# A minibinder at the strand edge of a bacterial MbtH domain protein

An exposed β-strand edge poses a mixed chemical problem. Its backbone amides and carbonyls can pair with another strand, but a partner also has to accommodate the side chains around it. On this target, a bacterial MbtH domain protein, the edge lay between a surface of arginines and aromatic rings and a turn flanked by aliphatic residues.

Target sequence: MNELVQRLSTGEHPVEVSLRPEKTAAALKERIDLGYVHIKFTNTRGGTELSVKLDGDACELGQADFDQPNGTVHLVGELILNYVKVRCVADIDLTTLEGTGHLDPLAELSPADTLAK

Starting minibinder, 89 residues: GEEEESMGELKQYILLKIIRINLETGEVEEEEPENVYFFTKKVAALYAKEEVEYYDLSIVILIVRSEETGKLYLVIWDKKTNKYTVIEL

Modelled complex:
């Protein structure tokens, strides 16, 4: 399995939400409503920034207030990273737009298998 | 030509290069970021839009590689048209 995938799948890692031009909780809510988020793992060289296709049924927005802001959100989604289908799980504090996250490997893909699609 | 790609399809693209163009100043900057990944070309285009807005640029060009096909693409966001274009290399 790819070394980066293994690294980000072991333990919890510092993450932040990558948002531009404004890094605000309201902007995060907009991305969540569109079904994606950019999660940056900050403890790799240069960082590792992943666009994550959110699983709305698995995300937990709870009592979070995206306008004040306050609260924490639980974000869950999927992507393919270096031929590994992974789940990305992140808990984000809305006041900082930072938190912790990790990957869960779901399936290893081969270039031949992906090309067949 | 433009290529439409559903937000619901899960694909893998790795960002190889960002080209930032400011037509007001004539400045062009390039960056080769590490470990930036997109699940669709449209999401890459939205990333380029965010770069245009963040740096107050005219055009951002991303060079991305499909991990599914190995093909290279230019993903371009143009502030003037407020649209993106995808060009297969």
């Amino acid at each position: 399995m790819n070394e980066l995938v293994q690294r980000l799948s072991t333990g919890e890692h510092p993450v932040e939400v990558s948002l531009r031009p404004e890094k605000t909780a309201a902007a995060l809510k907009e991305r969540i409503d569109l079904g994606y988020v950019h999660i940056k793992f900050t403890n790799t060289r240069g960082g590792t920034e992943l666009s994550v296709k959110l699983d709305g049924d698995a995300c937990e927005l709870g009592q979070a207030d995206f306008d004040q802001p306050n609260g924490t959100v639980h974000l869950v989604g999927e992507l393919i990273l270096n031929y590994v289908k992974v789940r990305c799980v992140a808990d984000i504090d809305l006041t900082t737009l930072e938190g912790t996250g990790h990957l869960d490997p779901l399936a290893e893909l081969s270039p031949a298998d992906t090309l067949a699609k | 030509g433009e290529e439409e790609e559903s937000m619901g399809e899960l694909k893998q693209y790795i960002l190889l290069k960002i080209i930032r163009i400011n037509l007001e100043t004539g400045e062009v900057e390039e960056e080769e970021p590490e470990n930036v990944y997109f699940f669709t070309k449209k999401v890459a285009a939205l990333y380029a839009k965010e770069e245009v807005e963040y740096y107050d640029l005219s055009i951002v060009i991303l060079i991305v590689r499909s991990e599914e096909t190995g093909k290279l693409y230019l993903v371009i966001w143009d502030k003037k048209t407020n649209k993106y274009t995808v060009i297969e290399l």

All structures and outcomes here reflect a computed view of the interface, and none was measured in a laboratory.

In the starting model, binder N35 and Y37 paired backbone to backbone with the target strand at E49 and S51. The binder's first helix lay across target R20, P21, R31 and Y36, while binder loop residues L10, Q12 and E67 met the target stretch from E78 to K85. Every swap below was made in the binder, and each mutant was compared with the parent sequence, meaning the best design up to that point.

## The loops facing the target's turn and tail

The first mutant combined L10Y, Q12L and E68S, and it was predicted to bind worse. Binder L10 had rested against target E78, L79, I80 and K85, Q12 had hydrogen-bonded to the target backbone from L81 to Y83, and E68 had lain against target T114. Leucine cannot make side-chain hydrogen bonds, which may have mattered, but the mutant could not be placed reliably and no single swap could be blamed.

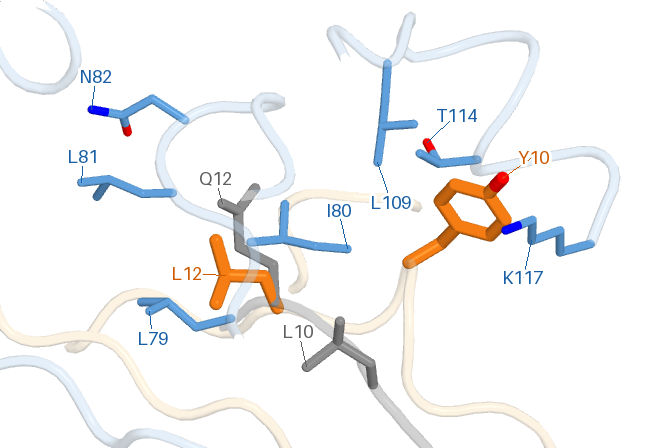
L10Y and Q12L laid onto the earlier pose near target L79 to N82, with old side chains in gray, new ones in orange and target residues in blue. The close-ups each come from a single predicted structure, whose polar contacts are dashed; the description keeps to bonds found in a majority of the models.

With K11R, the modelled interface improved greatly. Binder K11 had made no steady contact, and R11 only grazed target I80, while the backbone hydrogen bond from binder G8 to target K53 was lost. These contacts did not explain the gain, although an effect on the loop's shape was possible. K11R entered the parent sequence.

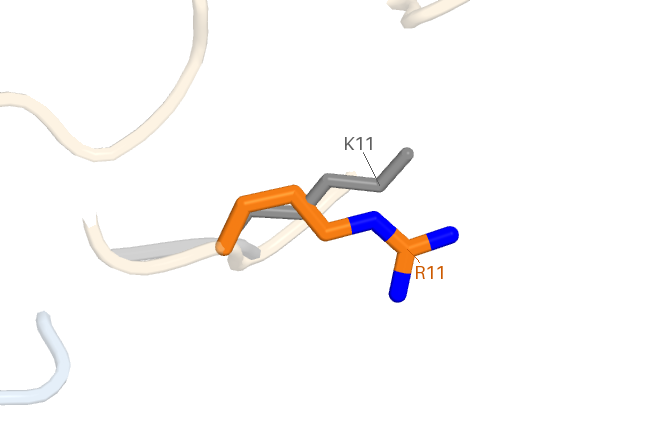
K11R, with no target residue near enough to be drawn.

The E68H mutant was predicted to bind worse. Binder E68 had sat against target T114, whereas the histidine lay against K117, the target's last residue. Losing a negative charge near that lysine and the chain end may have been unfavorable. The parent sequence kept E68.

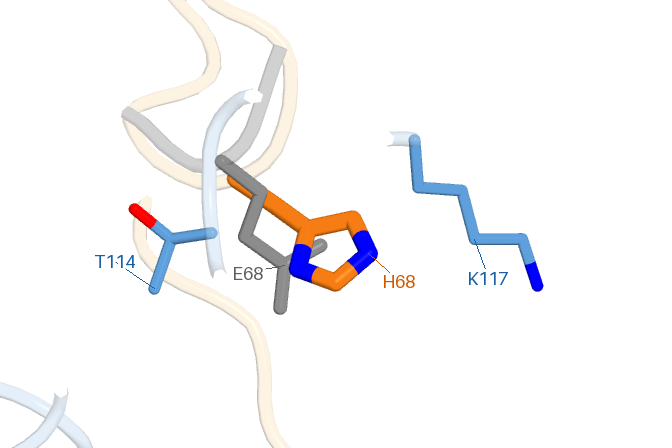
E68H with target T114 and K117.

G8W, Q12W and Y37N came together, and the modelled interface deteriorated. Binder G8 had only brushed target K53, whereas W8 contacted target L34, G35 and K53 and regained the backbone hydrogen bond. Binder W12 lay against target I80, N82 and Y83 but lacked the glutamine's bond to the Y83 backbone. Binder N37 preserved the strand pairing while losing the tyrosine's contact with target L81. Those losses may have outweighed the added tryptophan surface, though the effects could not be separated.

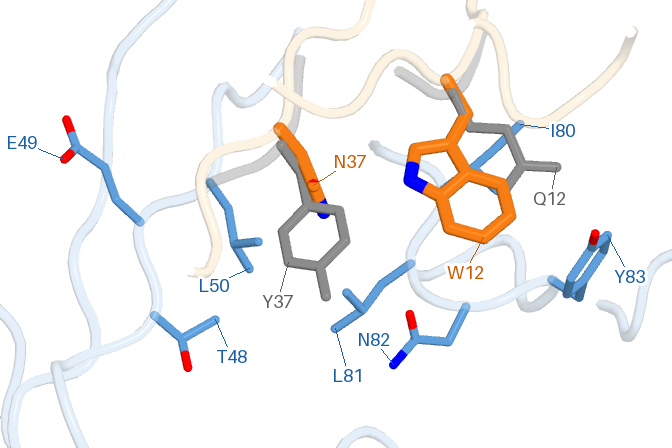
Y37N and Q12W with target T48 to L50 and I80 to Y83.

G8V alone was predicted to bind far worse. The glycine had sat at the fringe of target K53, and with valine the binder had no dependable placement. Glycine permits backbone angles that a β-branched residue resists, so the loop may have been unable to keep its shape.

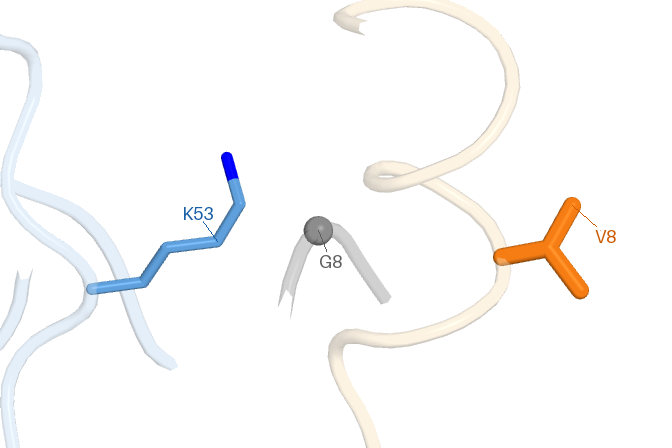
G8V laid onto the earlier pose, beside target K53.

After E68D, the modelled interface deteriorated sharply. The glutamate's contact with target T114 gave way to glancing contacts with T114 and L115. Aspartate keeps the charge but is shorter by a methylene group, which suggested that charge alone was insufficient here and that reach also mattered.

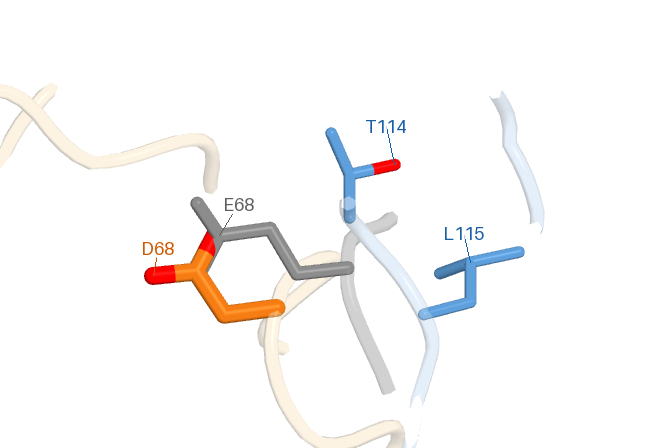
E68D with target T114 and L115.

A mutant carrying Q12M, Y47Q and E67F was predicted to bind far worse. Binder M12 contacted target I80, L81 and N82 but gave up the hydrogen bond to the Y83 backbone. Binder position 47 stayed peripheral, skimming target H38 and E49 as tyrosine and R20 and H38 as glutamine. Binder F67 retained the glutamate's contacts with target Y83, and binder G8 recovered its bond to target K53. The lost bond at position 12 was a plausible cause, but it was not isolated.

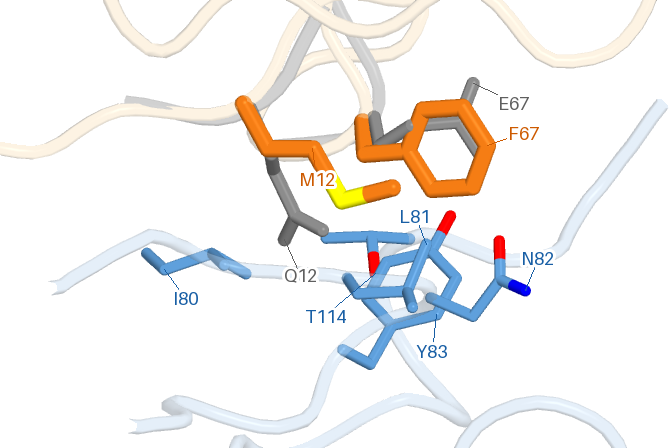
Q12M and E67F with target I80 to Y83 and T114.

E68K made the modelled interface deteriorate severely. Where the glutamate had met target T114, the lysine's contacts could not be assigned, because the binding geometry became uncertain. Repulsion from target K117 was one possible reason. Together with the histidine and aspartate mutants, this suggested a preference for both the charge and the length of glutamate.

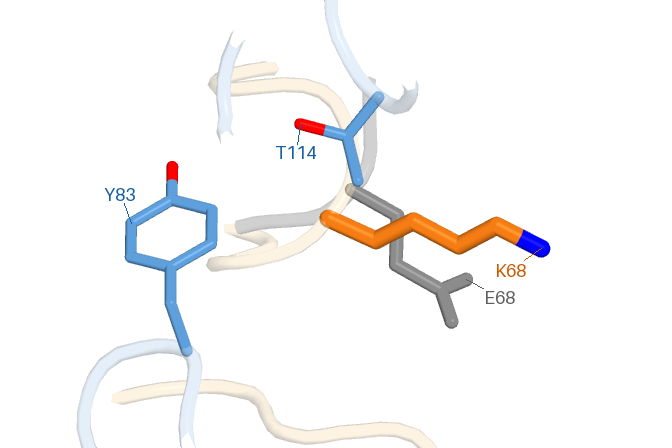
E68K with target Y83 and T114.

The R11V mutant was predicted to bind far worse. Binder R11 had made only marginal contact with target I80, yet replacing it left no trustworthy arrangement of the complex. Both lysine and valine therefore fell well short of arginine, perhaps because its guanidinium group supported the loop in a way that the target contacts did not reveal.

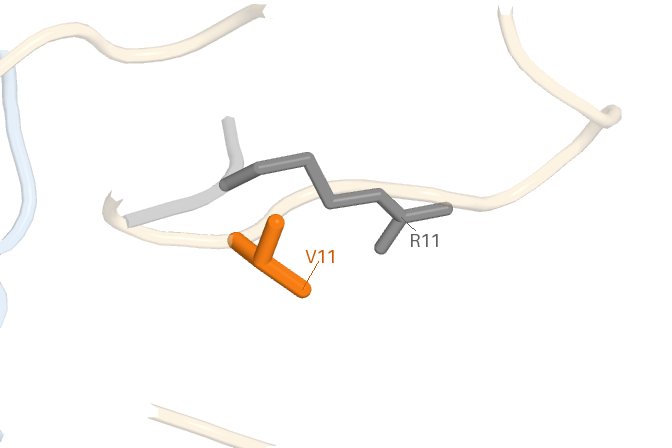
R11V laid onto the earlier pose, with no target residue close enough to draw.

## The strand edge and its flanking surfaces

When E9W, F39Y and E50T were combined, the modelled interface deteriorated greatly. Binder E9 had scarcely reached target K53, but F39 had nestled among target Y36, S51, V52 and K53, and E50 had formed a salt bridge with target R31. The mutant's position on the target was unresolved. An added hydroxyl in a snug site or the removal of the salt bridge could each have contributed, as could the bulky tryptophan.

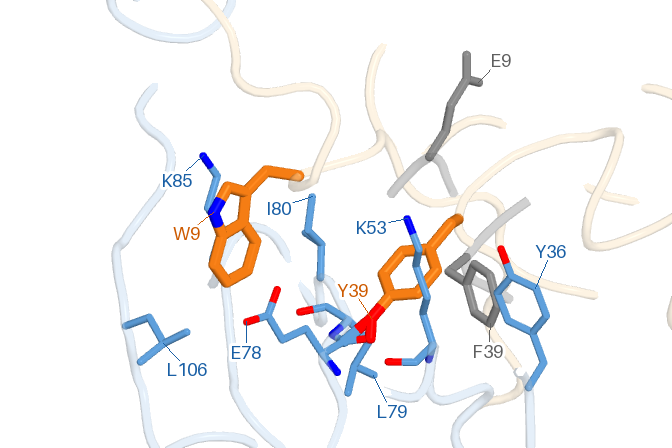
F39Y and E9W with target residues including Y36, K53, E78 and I80.

E67Q was predicted to bind better. Binder E67 had leaned on target Y83 and made a backbone hydrogen bond to it. Glutamine kept that bond and, in place of the packing, formed a hydrogen bond to target N82. An amide can donate as well as accept hydrogen bonds and costs less to desolvate than a carboxylate, which may have suited this uncharged turn. E67Q joined K11R in the parent sequence.

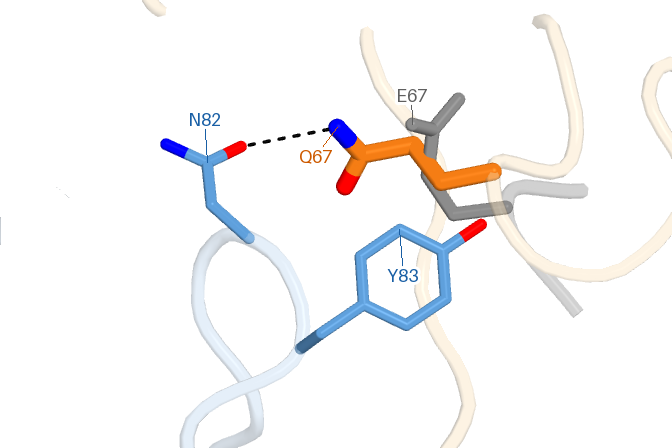
E67Q with target N82 and Y83.

Y54F left the modelled interface essentially unchanged. Either ring on the binder's helix rested against target R20 and P21, so the tyrosine hydroxyl appeared to add little. The parent sequence retained Y54.

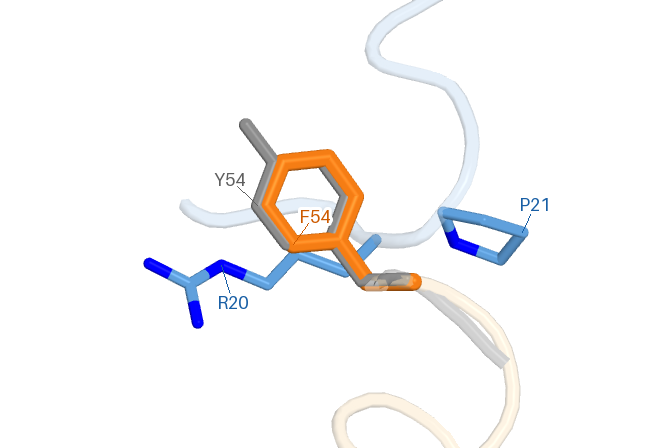
Y54F with target R20 and P21.

The M7L mutant was predicted to bind about as well as the parent sequence. Leucine took over the methionine's contact with target Y36, and binder V43 also came against that ring. Either hydrophobic side chain seemed adequate for this aromatic surface, and the swap was not carried forward.

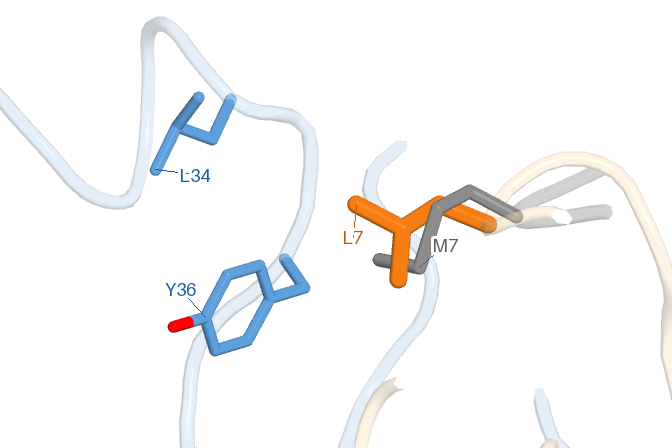
M7L with target L34 and Y36.

With Q12E, T40N and I63V together, the modelled interface improved. Binder Q12 had contacted target I80 and Y83 and bonded to the Y83 backbone. E12 lay against target I80 and L81 and bonded to the backbone of N82 as well as Y83, while binder Q67 lost its bond to N82. Binder positions 40 and 63 made no steady target contact before or after. A carboxylate is well suited to accepting bonds from the backbone NH groups of a turn, but indirect effects of the other swaps could not be excluded. All three entered the parent sequence.

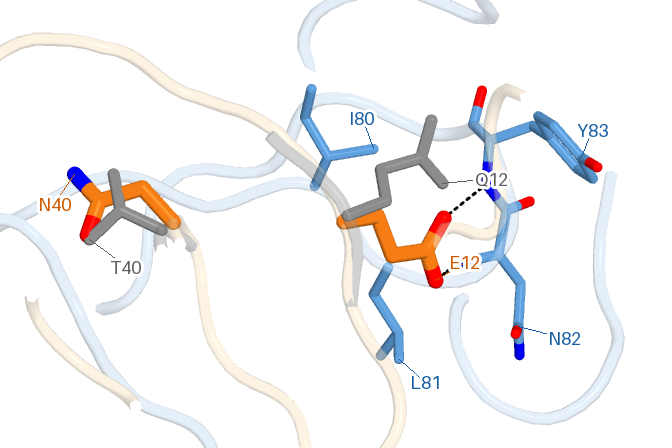
Q12E and T40N with target I80, L81, N82 and Y83.

The combination of E12D, F39W and E68H was predicted to bind far worse. Binder D12 kept the glutamate's contacts. Binder W39 stayed against target S51, V52 and K53 and still hydrogen-bonded to S51, but it lost the phenylalanine's contact with target Y36. Binder H68 remained on target T114 and added a backbone hydrogen bond. Elsewhere, binder E34 gained a salt bridge with target R45, and binder Q67 regained its bond to target N82. New polar contacts thus did not guarantee a better prediction. E68H had already been unfavorable alone, but its share here was unknown.

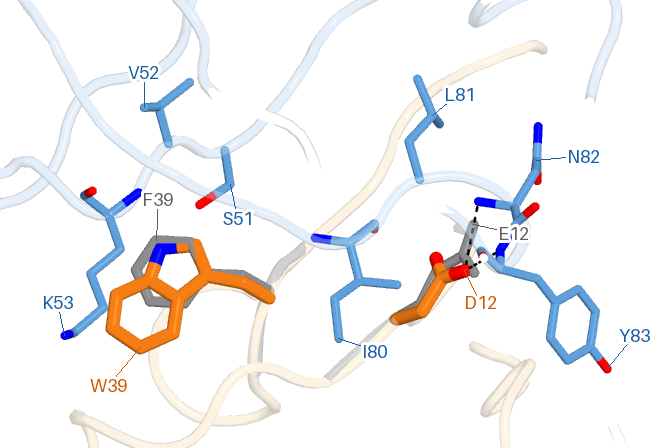
F39W and E12D with target S51 to K53 and I80 to Y83.

## The helix and loop beside the target's basic residues

Y54S made little difference to the modelled interface. The serine kept contact with target P21 but no longer reached target R20, which gained a hydrogen bond from binder Y47. That bond may have offset the missing ring, or the ring may have contributed little. Y54 stayed in the parent sequence.

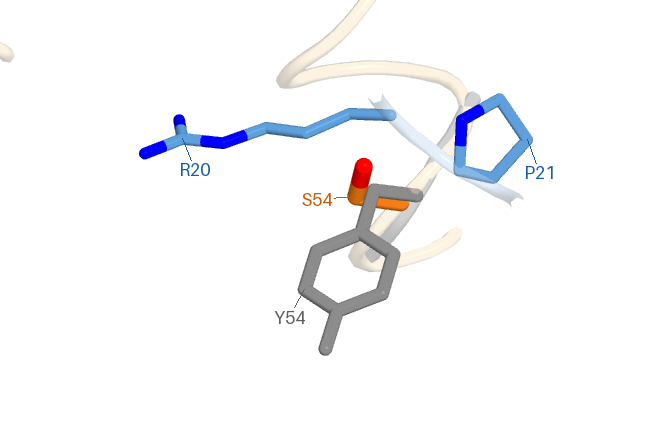
Y54S with target R20 and P21.

For G8S, predicted binding was about the same. The glycine's backbone hydrogen bond to target K53 was replaced by a faint contact. That bond had come and gone without tracking the outcomes, and a small, unbranched serine probably suited the loop more readily than valine had. Glycine was retained.

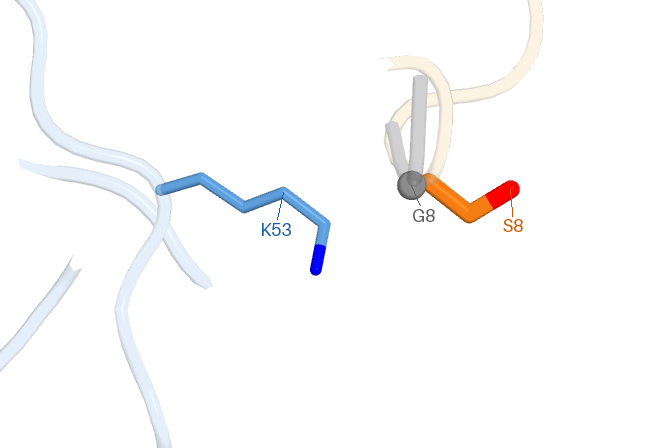
G8S with target K53.

The E50I mutant was predicted to bind worse. Isoleucine still lay against target R20, but the glutamate's salt bridge to target R31 and hydrogen bond to target Y36 disappeared, as did the contact between binder E53 and target P21. Hydrophobic contact apparently could not replace a carboxylate among these arginines, and the swap was dropped.

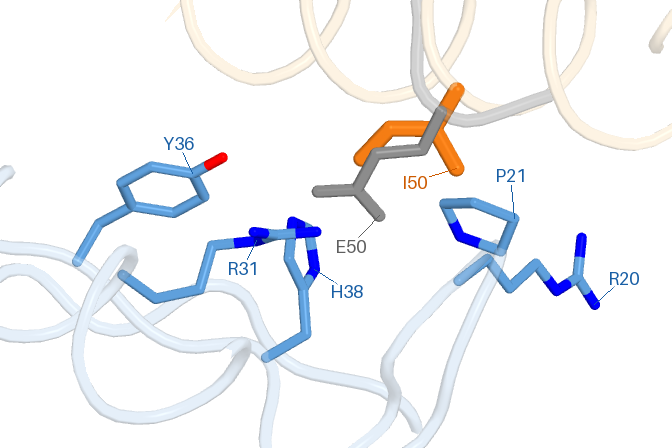
E50I with target R20, P21, R31, Y36 and H38.

## The interface as a whole

The best design carried K11R, Q12E, T40N, I63V and E67Q. It was predicted to bind far better than the starting minibinder, and its interface was modelled with confidence.

Final sequence: GEEEESMGELREYILLKIIRINLETGEVEEEEPENVYFFNKKVAALYAKEEVEYYDLSIVILVVRSQETGKLYLVIWDKKTNKYTVIEL

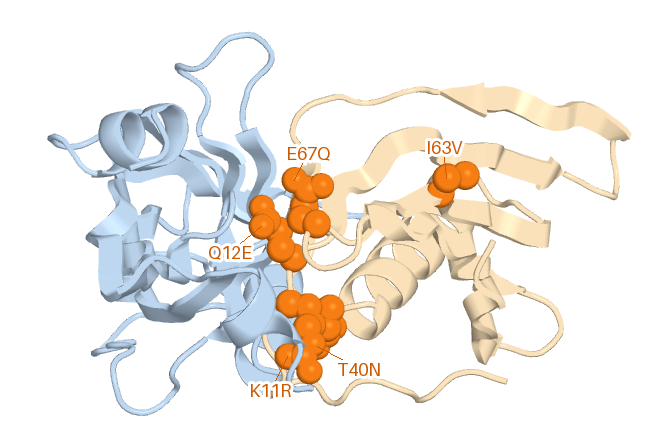
The final complex, with the target in pale blue, the binder in pale orange and side chains that differ from the start as orange spheres.

The predictions favored a paired strand supported on both sides. Binder N35 and Y37 supplied the backbone pairing with target E49 and S51, while the rings of binder Y37, F38 and F39 covered target L50, L81, H38, Y36 and V52. Positions 37 and 39 were changed only alongside other swaps, so the case for keeping tyrosine and phenylalanine there remained suggestive.

At the target's turn, the favored binder had arginine at 11, a neutral amide at 67 and, at 12, a side chain able to hydrogen-bond to the target backbone, with glutamate in the best design. Every mutant with a hydrophobic residue at 12 was predicted to bind worse, though each carried other swaps too. Glutamate was favored at binder position 50, facing target R31, and at 68, beside the target's tail. Binder position 7 accepted methionine or leucine, 8 accepted glycine or serine, and 54 tolerated a ring or a serine.

The clearest things to avoid, according to the predictions, were valine at binder position 8 or 11, a hydrophobic replacement for the acid at 50, and a shorter acid, histidine or lysine at 68.